Fitting an antibody to a greasy, acid-rimmed face of ClpS

A surface that mixes oily and charged side chains asks two things of a binder. Its nonpolar patches need covering with something of the right shape, while nearby carboxylates, comfortable in water, need new polar partners if they are buried along the way. This site on the bacterial Clp protease adapter protein ClpS posed that problem, with phenylalanines and leucines lying among glutamates on a mostly helical face.

The target sequence: MPKGEREWEQRGVEAEQVDEVSEPPMYRVLLHNDDFTTMEFVIFILENLFGHPSERAFEIMMHVHQRGVGVAGVFPFEVAEAKAKSATELARANEYPLLLTVEEA

The starting antibody Fv: VH: QVQLVQSGAEVKKPGASVKVSCRASGYTLRNKQISWVRQAPGQGLEWMGWIIPGSDLTDYSQKLQGRVTMTTDTSTNTVYMELRTLQSDDTAVYYCARIPLLPPDSNHPHYKDVWGQGTTVTVSS VL: DVVMTQSPLSLPVTLGQPASISCRSSQSLVNFLGNNLLNWFQQGPGQSPRRLIYKASNRLSGVPDRFSGSGSGTDFTLKISRVEAEDVGVYYCMQDKKLQLTFGGGTKVEIK

Computed backbone of the complex, before any changes:
């Protein structure tokens, strides 16, 4: 009676590990338009929490205003979640309903 | 109606630390941005940082990064500011304050500033 | 950090006369919308500070209209058209263009 069935089941694990280590998946932080958050506060968030220069922060803000949603930045998962959380909490702490979400890029 | 009440005066030696409390009454501090601002004798105002109670999200001034820690106790509606490795030039009045950023207009009731009474900290050998 | 420089350090003023306080920032405070993100605070003797002006020129509710702010970019002015006894105190500019907030050094207004 050959025992080869158990030996073959162990080999699949090695191939999957190599592929998953090469790069972390990236995530988009999305800004959503609303009727109450001022354009000034959106630019402030983009400059101060997402590190955009003034011209880029304005472009992103205008895109959000015109299209309803825009990309604030792209980061590894933990950074994207932390930035979205920080921006949301700062907005709420200043009485703005600004919504940020995170999705896989 | 929001009132910020701070702990009493402190006298410290160089190298010690101080922890100042700021308790809100008539309102809940959770999810409100609270700043700490200090004023050395005969000097101007210096922003130290802010905290959002509940999540305890913070940002500290670059000058004080590494020496300051802000925390909360939401069960007592209180924020704390701790300054470590005190030096003589840390002698100041320390204020907690709610100072909303970028108010949208002059008449919006939710953007009203509130300041604590100040806490005098004296650092002397 | 954005450095805020005020002048004069001390401003003795005759009651009923105008006062003018200068604030200069090390970086432009105008955002891409054209708003100048500068605030003026007043601190009376023995009192906590009080915000008077936001976005360089907008008075907060309850601030008398004798207070006016002007300026753009790096140069800003607070004017009191007719100084009253209650205006005695120290005035500070503060920028909120950056999250790292910074105050000017203050200008002490006194009645002479």
């Amino acid at each position: 009676m050959p025992k080869g069935e158990r030996e073959w089941e162990q080999r699949g694990v090695e191939a999957e590990q190599v592929d998953e280590v090469s790069e972390p998946p990236m995530y988009r932080v999305l800004l959503h338009n609303d009727d109450f958050t001022t354009m000034e506060f959106v630019i402030f968030i983009l400059e101060n929490l997402f590190g955009h220069p003034s011209e880029r922060a304005f472009e992103i803000m205008m895109h959000v205003h015109q299209r309803g949603v825009g990309v604030a930045g792209v980061f590894p998962f933990e950074v994207a979640e932390a930035k979205a959380k920080s921006a949301t909490e700062l907005a709420r702490a200043n009485e703005y309903p600004l919504l940020l979400t995170v999705e896989e890029a | 109606q929001v009132q910020l009440v701070q702990s009493g005066a402190e006298v410290k030696k160089p190298g010690a630390s101080v922890k100042v409390s700021c308790r809100a009454s008539g309102y809940t501090l959770r999810n409100k941005q609270i700043s700490w601002v200090r004023q050395a004798p005969g000097q101007g105002l210096e922003w130290m940082g802010w905290i959002i109670p509940g999540s305890d999200l913070t940002d500290y001034s670059q000058k004080l990064q590494g020496r300051v820690t802000m925390t909360t106790d939401t069960s007592t509606n209180t924020v704390y500011m701790e300054l470590r490795t005190l030096q003589s030039d840390d002698t100041a009045v320390y204020y907690c304050a709610r100072i909303p950023l970028l108010p949208p207009d002059s008449n919006h009731p939710h953007y009203k500033d509130v300041w604590g009474q100040g806490t005098t900290v004296t650092v002397s050998s | 950090d954005v450095v805020m420089t005020q002048s004069p350090l001390s401003l003795p003023v005759t009651l009923g006369q105008p006062a003018s306080i200068s604030c200069r920032s090390s970086q432009s405070l105008v955002n891409f919308l054209g708003n100048n993100l500068l605030n003026w605070f007043q601190q009376g003797p023995g009192q906590s500070p009080r915000r008077l002006i936001y976005k360089a020129s907008n008075r907060l509710s309850g601030v008398p209209d004798r207070f006016s702010g002007s300026g753009s970019g790096t140069d800003f002015t607070l004017k009191i058209s007719r100084v009253e006894a209650e205006d005695v105190g120290v005035y500070y500019c503060m920028q909120d263009k950056k999250l790292q907030l910074t105050f000017g050094g203050g200008t002490k207004v006194e009645i002479k």

All structures and outcomes here were computed, so every change in binding is a prediction and none is a measurement. Antibody residues are marked HC or LC for heavy or light chain and numbered sequentially along each, not by an antibody scheme. Unmarked residues belong to ClpS.

The first variant, HC Leu57Phe + HC Leu102Tyr, was predicted to destabilize the complex relative to the start. In CDR-H2, the new phenylalanine kept the contact with Ser86 and reached Leu90. In CDR-H3, HC Leu102 had rested against Phe41 and Phe44 while its backbone hydrogen-bonded to Tyr96. Tyrosine retained both rings and added Glu40, but lost that bond. The bulkier side chains touched more of the target, yet may have fitted it less comfortably.

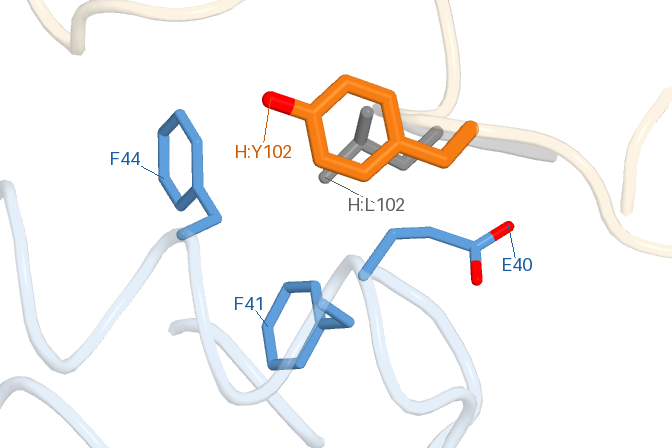
HC Leu102Tyr beside Glu40, Phe41 and Phe44, with the old side chain in gray, the new one in orange and target residues in blue. Here and below, any dashes link polar atoms that lie close in one sampled model; a bond that most other predictions lack is treated as absent in the text.

With HC Leu101Thr + HC Tyr111Asn, the modelled interaction got much weaker. Both positions lie in CDR-H3. HC Leu101 had covered Phe44 and made a backbone hydrogen bond to Asn94, whereas threonine only grazed Asn94. HC Tyr111 had bonded to the Asn94 backbone and leaned on Glu95 and Tyr96, while asparagine found no lasting partner. Small polar side chains probably could not fill the space left behind.

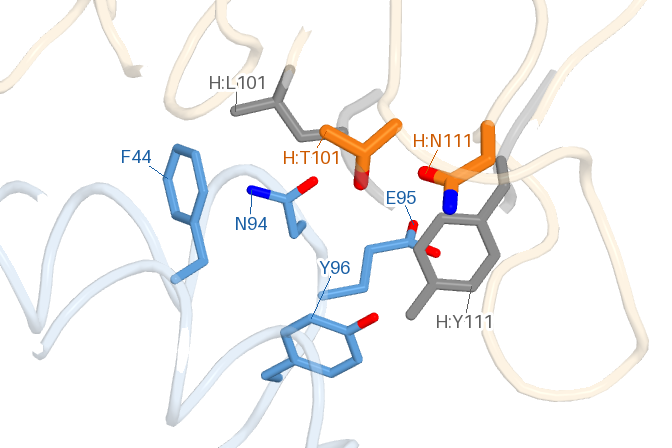
HC Leu101Thr + HC Tyr111Asn with Phe44, Asn94, Glu95 and Tyr96.

LC Asn31Tyr + LC Lys55Ala was expected to reduce affinity sharply. The tyrosine in CDR-L1 made far more contact than the asparagine had, lying against Glu40, Ile43 and Phe44 and hydrogen-bonding to the target backbone. But alanine in CDR-L2 erased the salt bridge from LC Lys55 to Glu40, and HC Leu101 lost hold of Phe44 and Asn94. Covering a carboxylate while removing its counter-charge is a plausible cost, as is crowding CDR-H3.

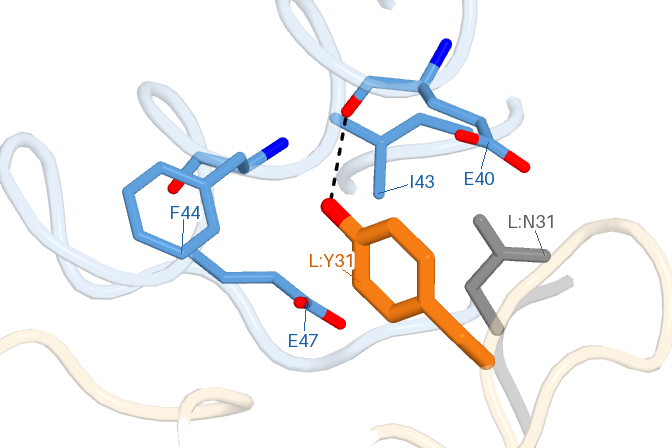
LC Asn31Tyr near Glu40, Ile43, Phe44 and Glu47.

Next, LC Phe32Ala + LC Leu33Val was predicted to be tolerated, with no clear gain or loss. LC Phe32 had lain across Ser54, Glu55 and Phe58, and alanine met Ile43 and Phe58 instead. Valine kept the leucine's contacts with Glu40 and Phe58 but gave up Met39 and Ile43. The tip of CDR-L1 apparently could cover this patch without an aromatic ring. The starting design remained the best design so far.

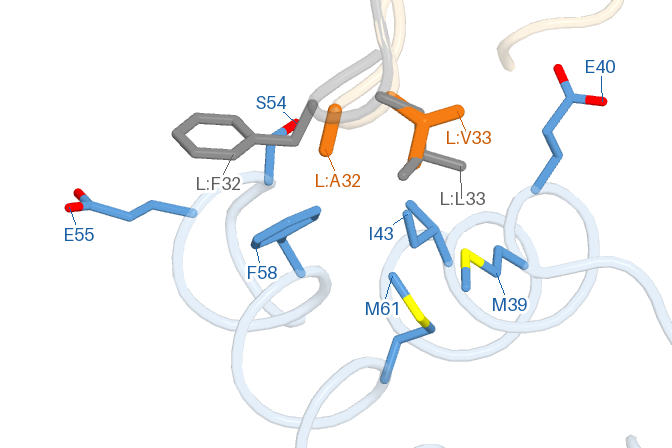
LC Phe32Ala + LC Leu33Val among Met39, Glu40, Ile43, Ser54, Glu55 and Phe58.

The modelled interface deteriorated badly with HC Arg98Ser + HC Pro100Asp, and the antibody adopted a different pose. In CDR-H3, HC Arg98 had formed a salt bridge with Glu95 and a hydrogen bond to the Ala93 backbone, and HC Pro100 had brushed Asn94. Neither replacement held on to the target. Removing a positive charge and adding a negative one probably suited this acidic region poorly, and losing the proline may also have loosened the loop.

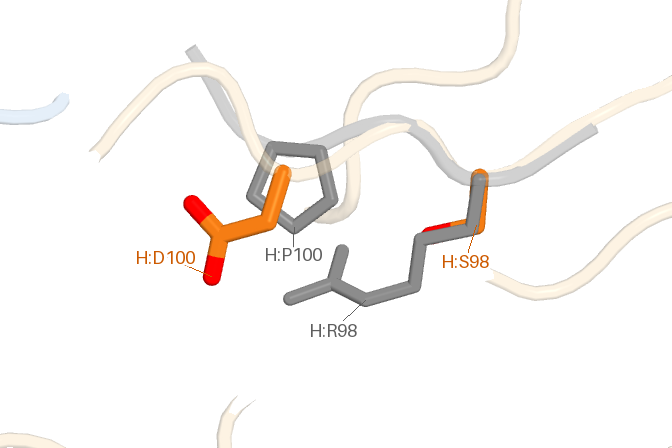
HC Arg98Ser + HC Pro100Asp, with the old binder laid onto the new pose and no target residue close enough to be drawn.

HC Lys32Leu + LC Lys98Asn was predicted to be damaging. HC Lys32, in CDR-H1, had also paired with Glu95, and leucine offered only a faint touch on Ala93. LC position 98, in CDR-L3, was marginal before and after, although its neighbour LC Lys97 lost a salt bridge to Glu47. Shedding positive charge against a glutamate-rich face is a likely explanation.

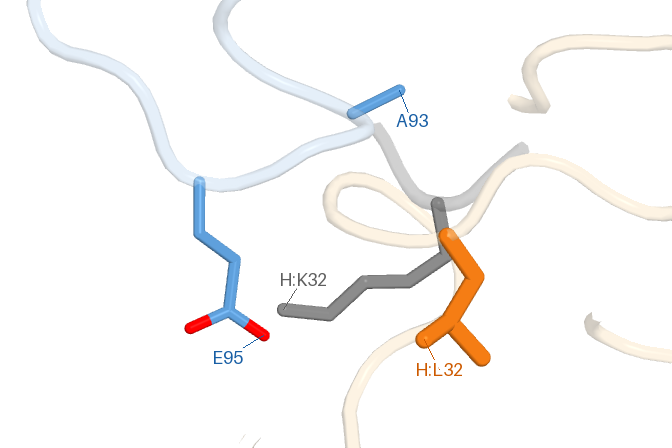
HC Lys32Leu near Ala93 and Glu95.

For HC Pro103Ile + LC Leu33Ala, the modelled interaction got weaker. The CDR-H3 proline had only skimmed Tyr96, and isoleucine made no steady contact. LC Leu33 had nestled among Met39, Glu40, Ile43 and Phe58, a site that alanine scarcely reached, and HC Leu101 also came away from Phe44. Since valine had been tolerated at LC position 33, a lone methyl group may have been too little to fill it.

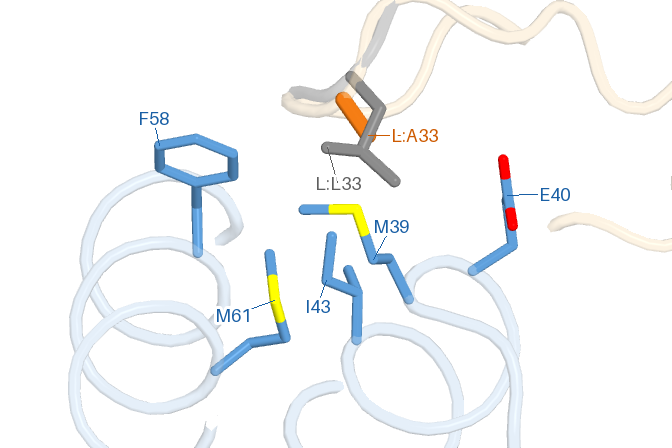
LC Leu33Ala with Met39, Glu40, Ile43, Phe58 and Met61.

A large drop in affinity was expected from HC Leu102Thr + LC Lys98Arg. Threonine lost Phe41, Phe44 and the backbone bond to Tyr96. The arginine formed a salt bridge with Glu47, but LC Lys97 lost its own, so the glutamate merely changed partners. Uncovering the aromatic patch seems the likelier cause. Together with the earlier tyrosine, this suggested that leucine was a good match for HC position 102.

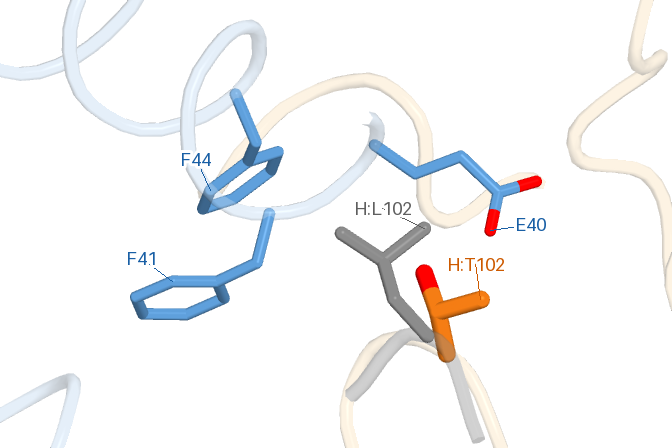
HC Leu102Thr near Glu40, Phe41 and Phe44.

HC Leu101Phe + LC Phe32Trp left predicted binding about the same. Tryptophan met Ser54, Glu55 and Phe58, just as the old ring had. HC Phe101 stayed on Phe44 and reached Leu90, though its backbone bond to Asn94 disappeared, as did several polar links nearby. Unlike threonine, phenylalanine preserved the nonpolar cover, and its extra reach may have offset those losses.

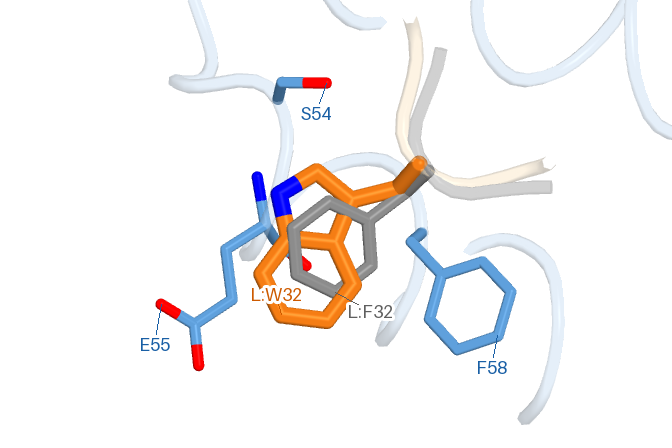
LC Phe32Trp beside Ser54, Glu55 and Phe58.

The modelled interface neither improved nor deteriorated appreciably with LC Phe32Pro + LC Lys97Arg. Proline kept Ser54 and Phe58 and exchanged Glu55 for Ile43. In CDR-L3, arginine preserved the lysine's salt bridge to Glu47 and backbone bond to Asn48, and added a hydrogen bond to Ser54. That addition brought no net predicted benefit in this pairing, so the starting design still stood.

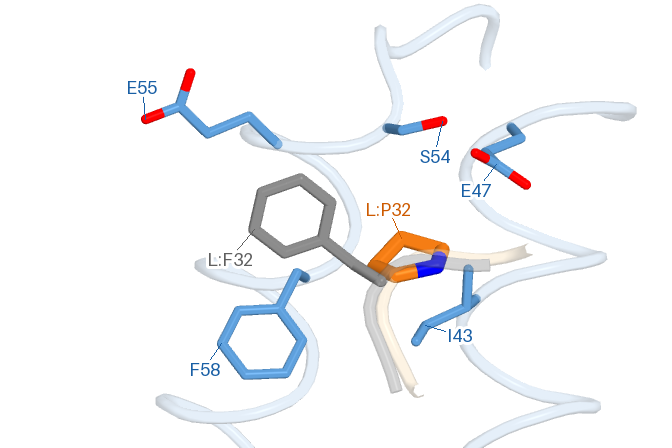
LC Phe32Pro with Ile43, Glu47, Ser54, Glu55 and Phe58.

HC Pro104Thr + LC Phe32Arg was predicted to stabilize the complex and became the best design so far. Arginine still lay against Ser54 and Phe58, but now formed a salt bridge with Glu55. Its long aliphatic stem and charged tip plausibly suited a spot where a ring and a carboxylate sit together. HC Thr104, like the proline, was only lightly in touch with the target. Elsewhere in CDR-H3, HC His110 gained a hydrogen bond to the Asn94 backbone and HC Tyr111 one to Tyr96, while HC Leu102 lost its bond to Tyr96. Either edit could have contributed, and both were carried forward.

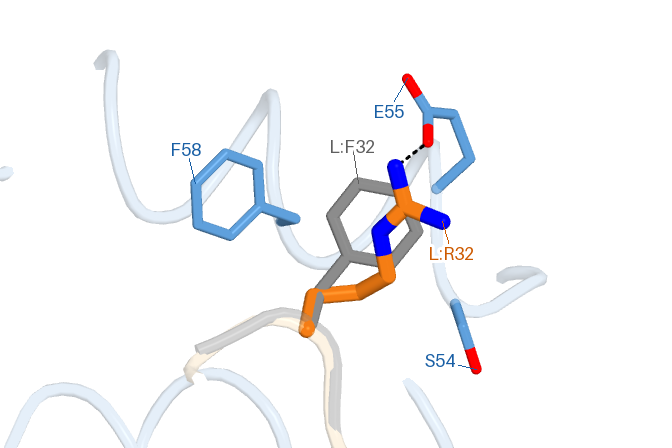
LC Phe32Arg beside Ser54, Glu55 and Phe58.

On that background, HC Gln33Arg + LC Lys97Arg was expected to enhance affinity further, and it took over as the best design so far. LC Arg97 again added Ser54 to the bonds with Glu47 and Asn48. In CDR-H1, HC Arg33 gave up the glutamine's hydrogen bond to Asn94 and only grazed Leu90 and Ala93, while HC Arg98 lost its salt bridge to Glu95. The contacts do not readily explain the gain. Extra positive charge near an acidic surface may have helped, but neither edit was tested alone.

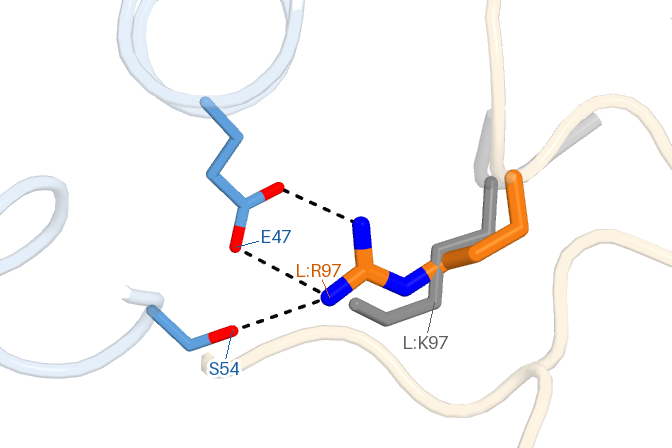
LC Lys97Arg with Glu47 and Ser54.

Against this design, with its four edits, HC Asn31Lys + HC Leu57Thr was predicted to make little difference and was not kept. HC position 31 remained at the fringe, near Arg92 and Ala93. HC Leu57 had rested against Ser86 and Glu89, and threonine replaced that packing with a hydrogen bond to Glu89, apparently an even trade.

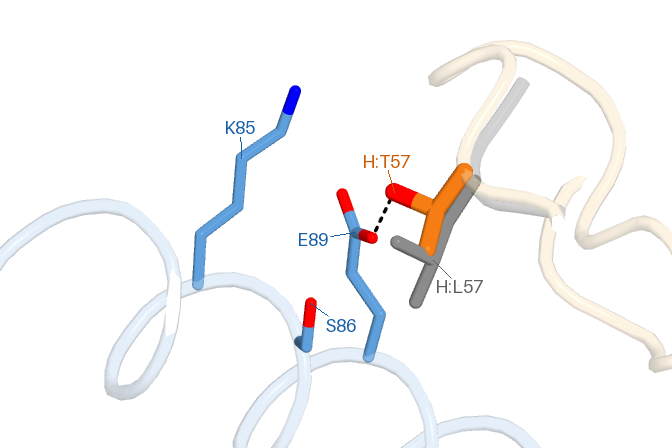
HC Leu57Thr near Lys85, Ser86 and Glu89.

HC Asn31Lys + HC Pro103Ile was also predicted to be tolerated, without displacing the best design so far. The lysine again formed no salt bridge, and neither proline nor isoleucine engaged the target, although HC Leu101 slipped off Phe44. This hinted that LC Leu33Ala had been the costlier half of the earlier pairing with HC Pro103Ile, though the backgrounds differed.

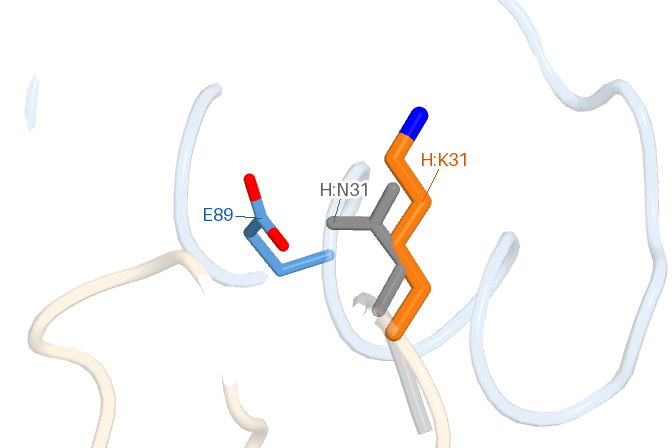
HC Asn31Lys near Glu89.

LC Lys98Gln + LC Leu99Asn was predicted to destabilize the complex severely. Glutamine, like lysine, only skimmed Phe44 and Asn48. LC Leu99 had sat against Phe44, Asn48 and Leu49. Asparagine lost Leu49 but kept the rest, including the backbone bond to Asn48, while LC Arg97 lost its own bond to that residue. Placing an amide against an oily patch probably cost more than these modest changes suggest, and the missing charge may have added to it.

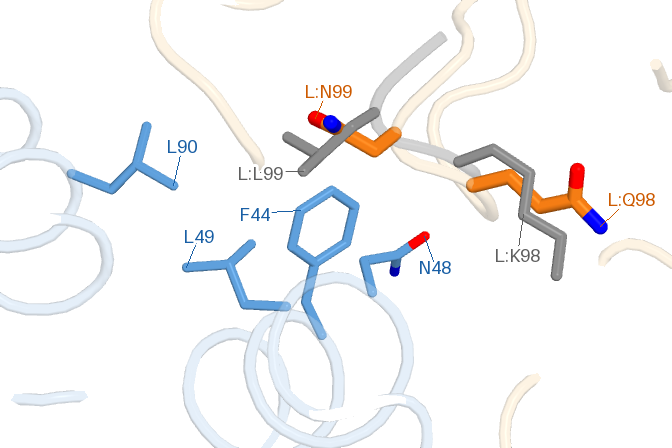
LC Lys98Gln + LC Leu99Asn with Phe44, Asn48, Leu49 and Leu90.

The best design overall carried HC Gln33Arg + HC Pro104Thr + LC Phe32Arg + LC Lys97Arg. Its predicted binding was far better than that of the start, with a confidently modelled interface. In that model LC Arg32 still lay against Phe58, but its salt bridge to Glu55 was no longer evident.

The final sequence: VH: QVQLVQSGAEVKKPGASVKVSCRASGYTLRNKRISWVRQAPGQGLEWMGWIIPGSDLTDYSQKLQGRVTMTTDTSTNTVYMELRTLQSDDTAVYYCARIPLLPTDSNHPHYKDVWGQGTTVTVSS VL: DVVMTQSPLSLPVTLGQPASISCRSSQSLVNRLGNNLLNWFQQGPGQSPRRLIYKASNRLSGVPDRFSGSGSGTDFTLKISRVEAEDVGVYYCMQDRKLQLTFGGGTKVEIK

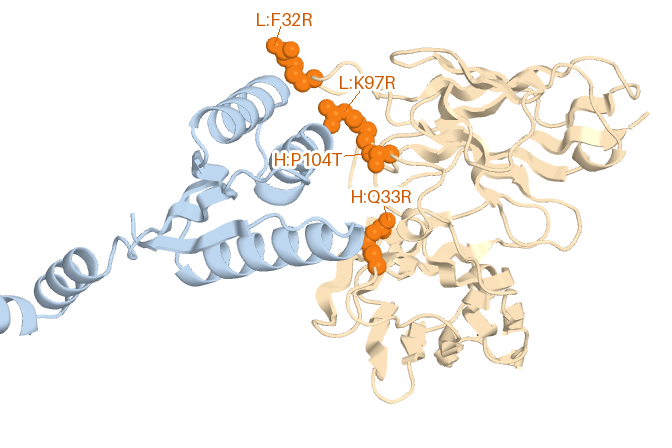
The whole final complex, with the target in pale blue, the binder in pale orange and side chains that differ from the start as orange spheres.

For this target, the predictions favored a nonpolar core over Phe41, Phe44 and Leu49, supplied by leucines at HC 101, HC 102 and LC 99, with LC Leu33 covering Met39, Ile43 and Phe58. Phenylalanine at HC 101 and valine at LC 33 were tolerated. HC Trp50 and HC Ile52 lay against Leu90 but were never varied. Around the core, the predictions favored positive partners for the glutamates: LC Lys55 for Glu40, LC Arg97 for Glu47, HC Lys32 for Glu95, and arginine at the permissive LC 32, near Glu55.

Because edits came in pairs, these preferences are inferences. The predictions argued against small polar residues in the core, alanine at LC 33, stripping positive charge from the rim, and the pairing that put aspartate in place of HC Pro100 while removing HC Arg98. Nor did they reward aromatic bulk simply because it touched more of the target.